Substitutions in an antibody Fv against a bacterial Ig-like domain

The target was an Ig-like domain-containing protein from Enterobacteriaceae.

Target sequence: KRQVGRPYLAEEGTETVSVTGLTVAPASASVKVGATTTLTFTVKPDGASDKAISVHSTDPQTATVTLNGLVATVKGVKQGSVSIVGMTSDGDFVAVATVAVSAAG

Starting Fv, with the heavy chain (HC) and light chain (LC) each numbered sequentially: VH: QVQLVQSGAEVKKPGSSVKVSCKASGGASSEDLISWVRQAPGQGLEWMGGILLIIGLANYAQKFQGRVTITADESTSTAYMELSSLRSEDTAVYYCARPVRLGYKLLMGVWGKGTTVTVSS VL: QSVLTQPPSVSAAPGQKVTISCSGSSSKSGRYVLSWYQQLPGTAPKLLIYDRSKRLSGIPDRFSGSKSGTSATLGITGLQTGDEADYYCGTRPYFRSKNGVFGGGTKLTVL

The predicted pose of the binder on its target:
């Protein structure tokens, strides 16, 4: 019979599922200045305990990025090319997509 | 086997800059990271910053923000660390290190041999 | 500067056991990986322990790592004079770190 004060599986006994990878689709994309496109990150495995990621643009003056869940919205700012980098909080797995920003049409 | 080869020792005057190189050989990938760690005589290890080699994306320790610049040349798999406005306190061994993946965690498992930088008048 | 605290020194005789503590662990989910490094005099640091308790291949089993709450401990049994070194605990020594990647180090003297 378990006591209330006894840890369930103990705080050190809590099982977690480690992240094993990160991917992004599409791995390359294009967008016009002023428009947006999306990139979808996938954390492996689907059952991972901590699926949090961060994202950033290698040059926000060319394209900016925001994140909602695992979906990144990339906005074209100036003609050029950037990388959009995602990184998992658990395990520091990296996925990189390239985004070409073309002139507004 | 992955190796990190660093540039040779430097003697510098206060107020100058130093640029240390670190070439990664054997098995570089798009996720390769290079970290820079220094160690002053008799002192502990001090992380300075790091860079994702393939895309040249750098991040810096707060203490060194504004004085350190870390760059990469993807075509040669080489990272560079430049420290400006040198003072005598910057006398140290400067290591580059490459995190390696062991299990599913990233650990600083491969180290260069270090580059001694001496700042004196 | 460092968010990881280690005793500045420890000592013990050959054949004995010593422990080195490291406290001030991170509460960050998924980023909490504690490692241990050995730095022999005049050499670069060498990774000993990763993921808190796992030994790198080739490291003798007299080196052990463990976790206790928010602290970690490196244990060394059967001390040899060749174990005289500085020992560092570390967290994620990677691209996204801002501060406190390494503890302050512990000098082990084998008397």
């Amino acid at each position: 019979k378990r006591q209330v004060g006894r840890p369930y599986l103990a705080e050190e006994g809590t099982e977690t599922v480690s992240v094993t990878g990160l991917t992004v689709a599409p791995a390359s994309a294009s967008v016009k200045v002023g428009a947006t496109t999306t990139l979808t990150f996938t954390v492996k495995p689907d059952g991972a305990s901590d699926k949090a990621i961060s994202v950033h643009s290698t040059d926000p003056q060319t394209a900016t990025v925001t994140l909602n869940g695992l979906v990144a919205t990339v906005k074209g700012v100036k003609q050029g090319s950037v990388s959009i980098v995602g990184m998992t909080s658990d395990g520091d797995f990296v996925a990189v997509a390239t985004v070409a920003v073309s002139a507004a049409g | 086997q992955v190796q990190l080869v660093q540039s040779g020792a430097e003697v510098k005057k206060p107020g100058s800059s130093v640029k240390v190189s670190c070439k990664a050989s054997g098995g570089a990938s798009s996720e390769d990271l290079i970290s820079w760690v220094r160690q002053a005589p008799g002192q502990g290890l001090e992380w300075m910053g790091g860079i994702l080699l393939i895309i040249g994306l750098a991040n810096y320790a707060q203490k060194f923000q504004g004085r350190v610049t870390i760059t990469a040349d993807e075509s040669t798999s080489t990272a560079y660390m430049e420290l400006s406005s040198l003072r005598s306190e910057d006398t140290a061994v400067y290591y580059c290190a490459r995190p390696v993946r062991l299990g599913y965690k990233l650990l600083m498992g491969v180290w260069g041999k270090g580059t001694t930088v001496t700042v004196s008048s | 500067q460092s968010v990881l605290t280690q005793p500045p020194s420890v000592s013990a005789a050959p054949g004995q056991k010593v422990t080195i503590s490291c406290s001030g662990s991170s509460s960050k989910s998924g980023r909490y990986v504690l490692s241990w490094y050995q730095q022999l005099p005049g050499t670069a640091p060498k990774l000993l322990i990763y993921d808190r308790s796992k030994r790198l291949s080739g490291i003798p089993d007299r080196f052990s790592g463990s976790k206790s709450g928010t602290s970690a401990t490196l244990g060394i049994t059967g001390l040899q004079t060749g174990d005289e070194a500085d020992y560092y605990c570390g967290t994620r020594p990677y691209f996204r770190s801002k501060n406190g990647v390494f503890g302050g180090g512990t000098k082990l003297t084998v008397l």

All structures and effects on binding described here were computed, and none has been tested experimentally.

The first candidate combined HC Y104G with LC R31S, and predicted binding was reduced. In CDR-H3, HC Y104 had rested against target S18, T20 and F93, whereas LC R31 had no stable partner. The variant could not be placed reliably on the target. Removing the aromatic ring seems the likelier cause, though the substitutions were not separated.

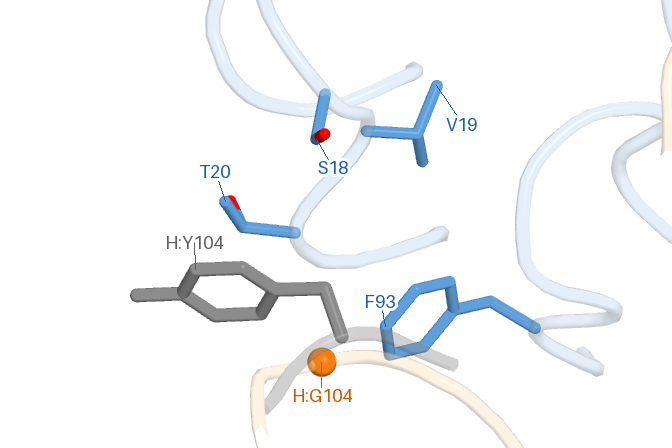
HC Y104G laid onto the earlier pose near target S18, V19, T20 and F93, with the old side chain gray, the new one orange and target residues blue. The close-ups each come from a single predicted structure, whose polar contacts are dashed; only those that persist from model to model count as bonds in the text.

HC L33R with LC G30Y was predicted to be advantageous. In CDR-H1, the leucine had made no consistent contact, but the longer arginine hydrogen-bonded to the backbone of target D92. LC position 30 lay clear of the target before and after. The Fv repositioned, and LC R96 left target M87. The added hydrogen bond is a plausible source of the gain, although the tyrosine could have acted indirectly. This candidate became the parent sequence.

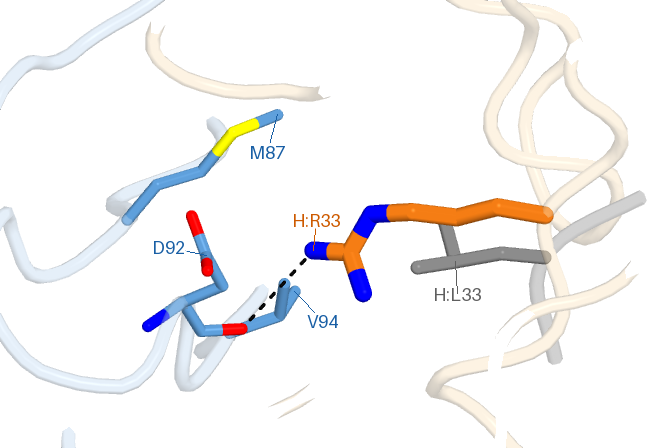
HC L33R with target M87, D92 and V94.

Pairing HC R33T with HC L52I was computed to be unfavorable. Threonine, apparently too short to reach the target, gave up the bond to the target D92 backbone. In CDR-H2, the isoleucine lay against target M87 where the leucine had met target V94, and the binding geometry changed. Since one hydrophobic contact replaced another there, suspicion fell mainly on the missing arginine.

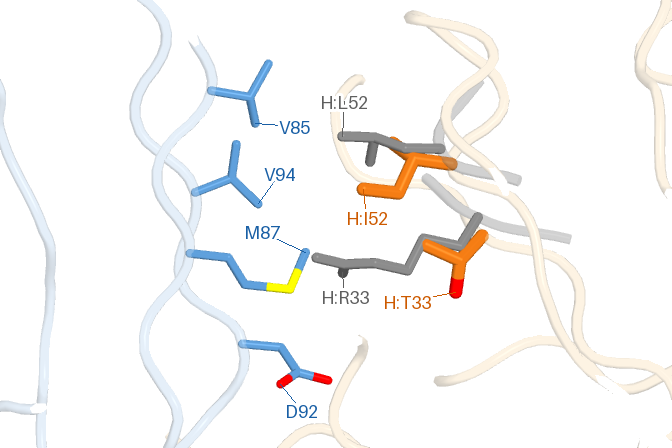
HC L52I and HC R33T with target V85, M87, D92 and V94.

When HC L52I was instead combined with LC Y32H, predicted binding was essentially unchanged. The isoleucine only grazed target M87 and V94. In CDR-L1, histidine reproduced the tyrosine's hydrogen bond to target D50 and its contacts with target D50 and D90, as a polar aromatic ring can. This pointed further to HC R33T as the problem in the preceding pair. The parent sequence was retained.

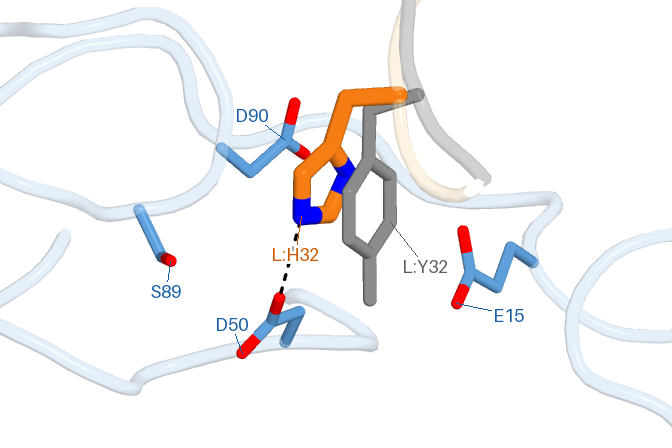
LC Y32H with target E15, D50, S89 and D90.

LC Y32H with LC R92Q was predicted to be tolerated. In CDR-L3, the arginine had hydrogen-bonded to the target S89 backbone and leaned on target D92, while glutamine merely skimmed target S89, D90 and G91. With the Fv reoriented, the histidine now only brushed target Y8. The original contacts at both positions thus appeared dispensable, but the candidate offered no reason to replace the parent sequence.

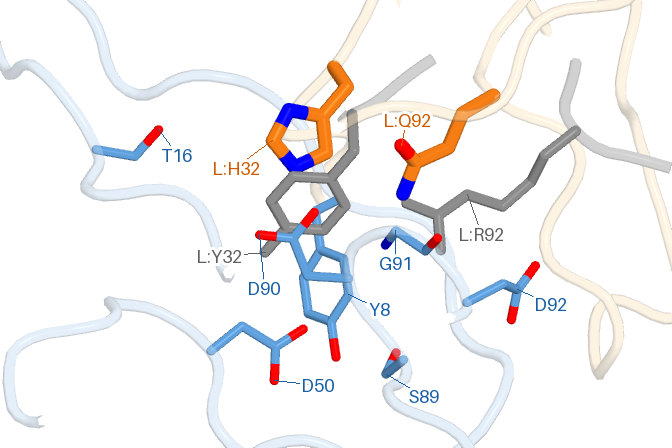
LC Y32H and LC R92Q with target Y8, T16, D50, S89, D90, G91 and D92.

The combination of HC L52W and LC Y32V left predicted binding about where it was, and was not carried forward. Tryptophan covered target M87 as well as V94, while valine abandoned target D50 and D90. The Fv moved, and HC R33 lost its bond to the target D92 backbone. Broader hydrophobic contact may have offset these losses; in any case, that hydrogen bond was not indispensable.

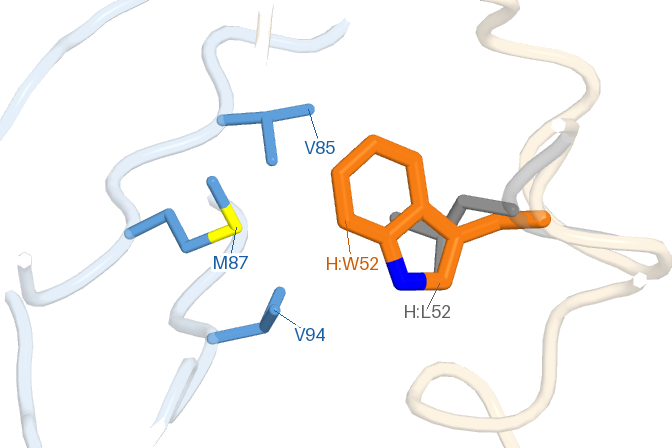
HC L52W with target V85, M87 and V94.

HC L106D together with LC Y94F was predicted to be harmful. The CDR-H3 leucine had lain against target D92, so aspartate brought two negative charges together. LC position 94 touched target D92 only lightly with either ring. In the altered complex, HC I55 replaced HC L57 at target H56, and both the salt bridge from HC K105 to target D90 and the bond from LC Y32 to target D50 disappeared. Charge repulsion probably contributed.

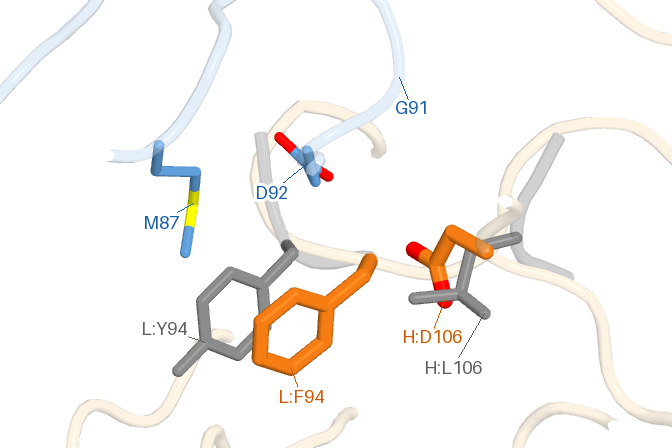
LC Y94F and HC L106D with target M87, G91 and D92.

Predicted binding was also reduced by HC R101M with LC R92K. Methionine preserved the CDR-H3 arginine's contact with target F93 but could not supply its hydrogen bond to the target G91 backbone. The lysine only approached target G91, without the former bond to target S89. As the Fv moved, HC Y104 left target S18 and F93, and HC K105 lost its salt bridge. Given the earlier tolerance at LC position 92, HC R101 was probably the costlier loss.

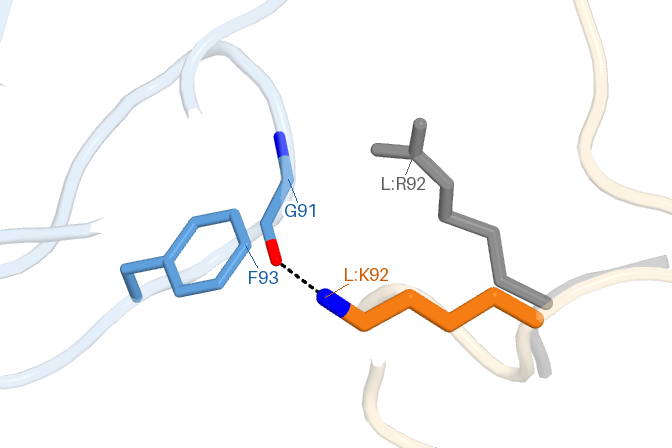
LC R92K with target G91 and F93, the old binder laid onto the new pose.

HC R33F and HC L57N were computed to be unfavorable together. Phenylalanine traded the bond to the target D92 backbone for hydrophobic contact with target M87 and V94. In CDR-H2, asparagine kept the leucine's contact with target H56, added a hydrogen bond to it and reached target T58. The Fv resettled, returning LC R96 to target M87 but drawing LC Y32 away from target D50 and D90. With so much gained as well as lost, the contacts did not clearly explain the outcome.

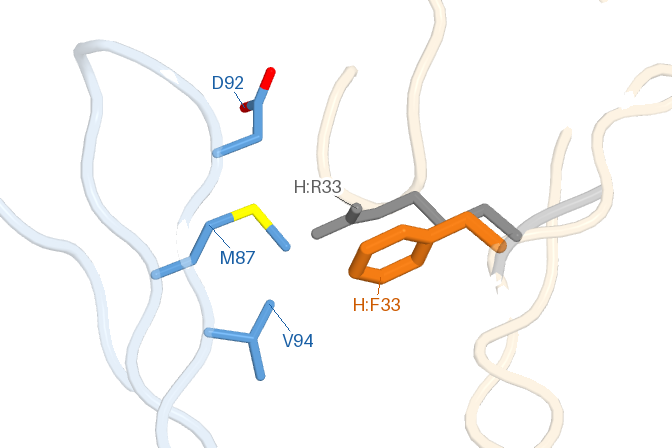
HC R33F with target M87, D92 and V94.

LC Y32F with LC R92T was predicted to be harmless, and the parent sequence stayed in place. The Fv adopted a different orientation in which neither new residue engaged the target consistently. Giving up the hydrogen bonds to target D50 and S89 again cost little, perhaps because exposed polar groups on these target loops are satisfied about as well by water.

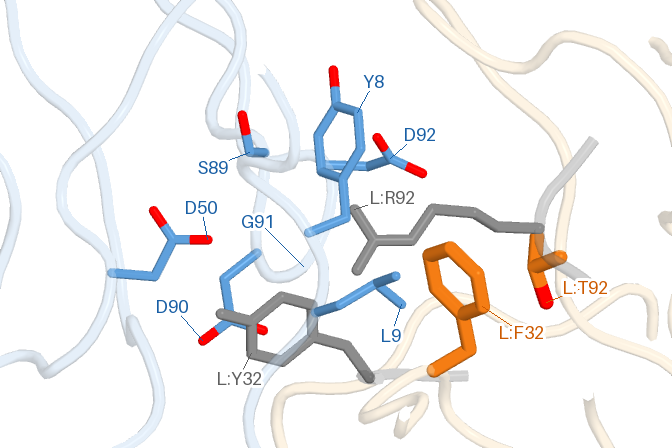
LC Y32F and LC R92T with target Y8, L9, D50, S89, D90, G91 and D92.

For HC R101I with LC R92N, the prediction was reduced binding. Neither replacement held a contact, so the links to target G91, F93, S89 and D92 from these positions were gone. In the rearranged interface, HC L52 gained target M87 and HC I55 gained target H56, but HC Y104 left target S18, HC K105 left target D90 and LC Y32 lost its bond to target D50. This again suggested a need for HC R101, whose long side chain can meet an aromatic ring while donating hydrogen bonds.

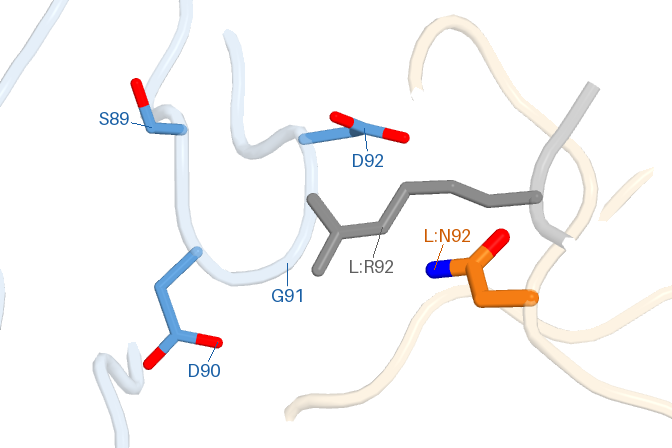
LC R92N with target S89, D90, G91 and D92.

HC L52P with HC L106R was predicted to be severely damaging. The two leucines had contacted target V94 and D92, respectively, and without them no dependable binding arrangement emerged. Proline may have distorted CDR-H2, or arginine may have been too bulky for its site despite the nearby negative charge. The pair could not distinguish these possibilities.

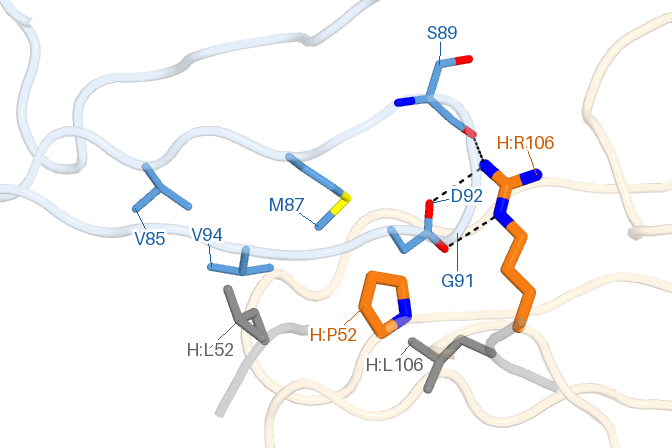
HC L106R and HC L52P with target V85, M87, S89, G91, D92 and V94.

Combining HC L52N and HC I55H sharply reduced predicted binding. The original CDR-H2 side chains had sat against target V94 and V85, and the variant gave no well-defined complex. Both replacements were more polar, and covering valines with polar groups costs hydration without offering hydrogen bonds in return. That reading fits the tolerance of isoleucine and tryptophan at HC position 52, though either substitution could have dominated.

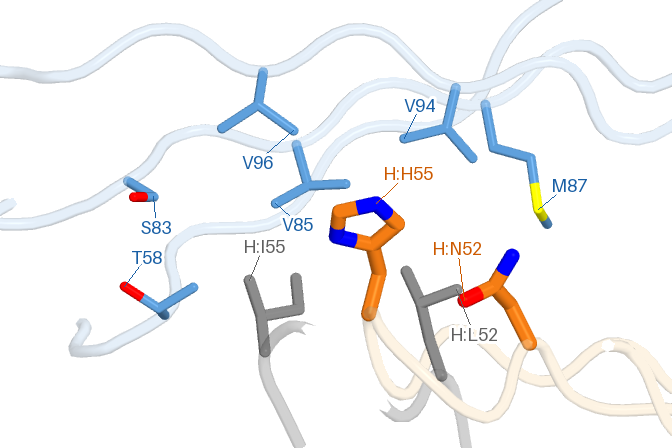
HC I55H and HC L52N with target T58, S83, V85, M87, V94 and V96.

HC L106H with LC Y94K was computed to be unfavorable. Histidine contacted target F93 instead of D92, and lysine exchanged a faint contact with target D92 for one with S89. The Fv shifted so that HC R33 formed a salt bridge with target D92 in place of its backbone bond, HC I54 reached target V96 and LC R92 met target G91. HC R101, however, lost both target G91 and F93, which may have outweighed those gains.

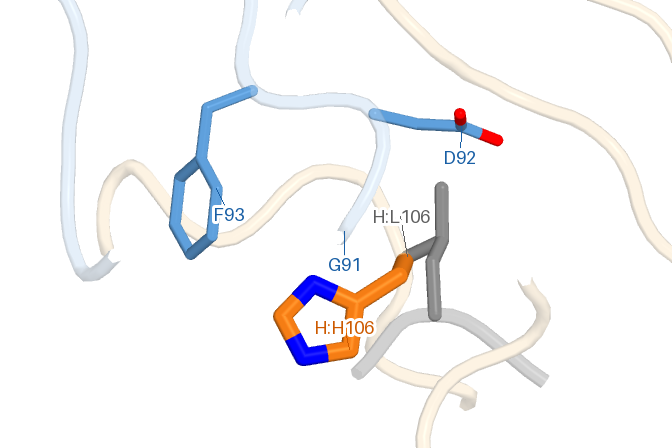
HC L106H with target G91, D92 and F93.

Introducing HC R33W and HC Y104E was predicted to be damaging. Tryptophan found no lasting contact to replace the arginine's backbone bond, and glutamate kept target T20 but lost S18 and F93. With the Fv displaced, HC E31 reached target V94, while LC Y32 left target D50 and D90 and LC R92 lost its bond to target S89. A carboxylate is probably a poor substitute for a ring beside target F93, although the change at HC position 33 may also have mattered.

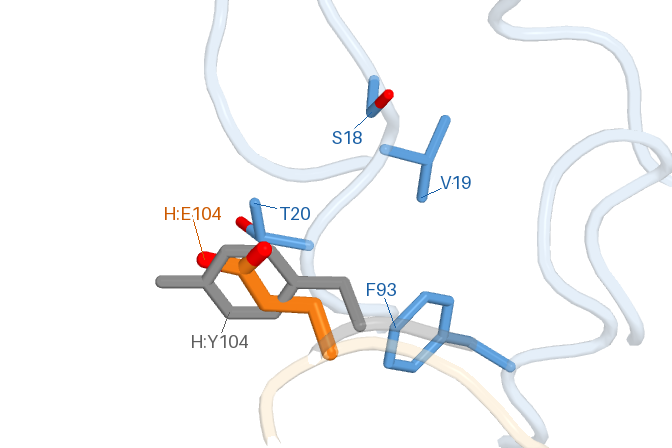
HC Y104E with target S18, V19, T20 and F93.

With HC Y104F and LC R92Y, predicted binding was greatly improved. Phenylalanine retained target T20 and F93 while releasing S18, and the new tyrosine lost the bond to target S89 and only grazed D92. The Fv settled differently, bringing HC E31 against target V94 and HC I54 against target V85 and V96, while HC K105 lost its salt bridge and LC Y32 left target D50 and D90. Fuller coverage of the hydrophobic strands may explain the gain, but neither substitution can be credited alone. Both were carried forward.

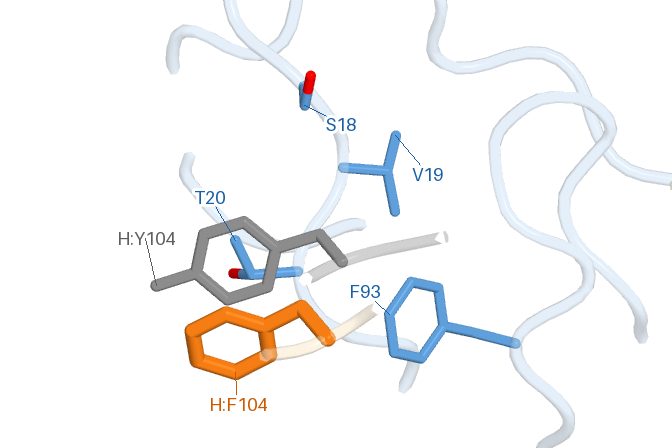
HC Y104F with target S18, V19, T20 and F93.

This candidate was the best overall, with a confidently modeled interface and far better predicted binding than the starting Fv. It carried HC L33R, HC Y104F, LC G30Y and LC R92Y.

Final sequence: VH: QVQLVQSGAEVKKPGSSVKVSCKASGGASSEDRISWVRQAPGQGLEWMGGILLIIGLANYAQKFQGRVTITADESTSTAYMELSSLRSEDTAVYYCARPVRLGFKLLMGVWGKGTTVTVSS VL: QSVLTQPPSVSAAPGQKVTISCSGSSSKSYRYVLSWYQQLPGTAPKLLIYDRSKRLSGIPDRFSGSKSGTSATLGITGLQTGDEADYYCGTYPYFRSKNGVFGGGTKLTVL

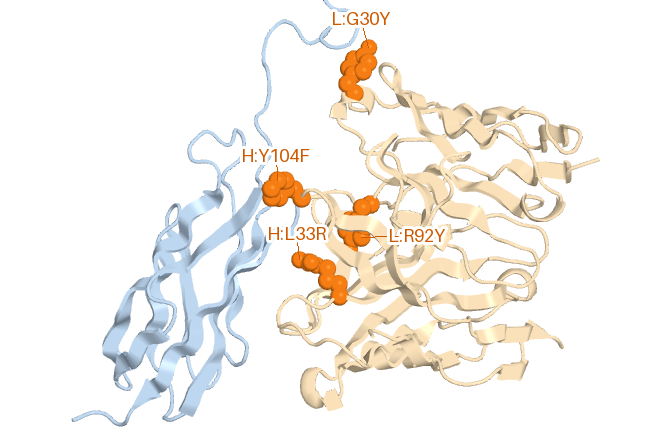
The final complex, with the target pale blue, the binder pale orange and side chains that differ from the start as orange spheres.

For this target, the predictions favored hydrophobic coverage of the strands combined with hydrogen bonds to the backbone at target G91 and D92. In the final model, HC L52, I54, I55 and L57 covered target V94, V96, V85 and H56, and HC F104 set an aromatic ring against target T20 and F93. Arginine was preferred at HC positions 33 and 101, with HC R33 bonding to the target D92 backbone and HC R101 to that of target G91 and D92 while also meeting F93. CDR-L3 completed the interface: LC Y94 lay against target G91 and D92, LC F95 contacted target M87 and made a backbone hydrogen bond to D92, and LC R96 formed salt bridges with target D50 and D90. LC positions 32 and 92 appeared permissive.

Although every change was tried as part of a pair, the predictions argued against replacing either of those HC arginines, removing the ring at HC position 104, putting proline or polar residues at HC position 52 or histidine at HC position 55, and exchanging HC L106 for a charged or polar residue, including an acid beside target D92.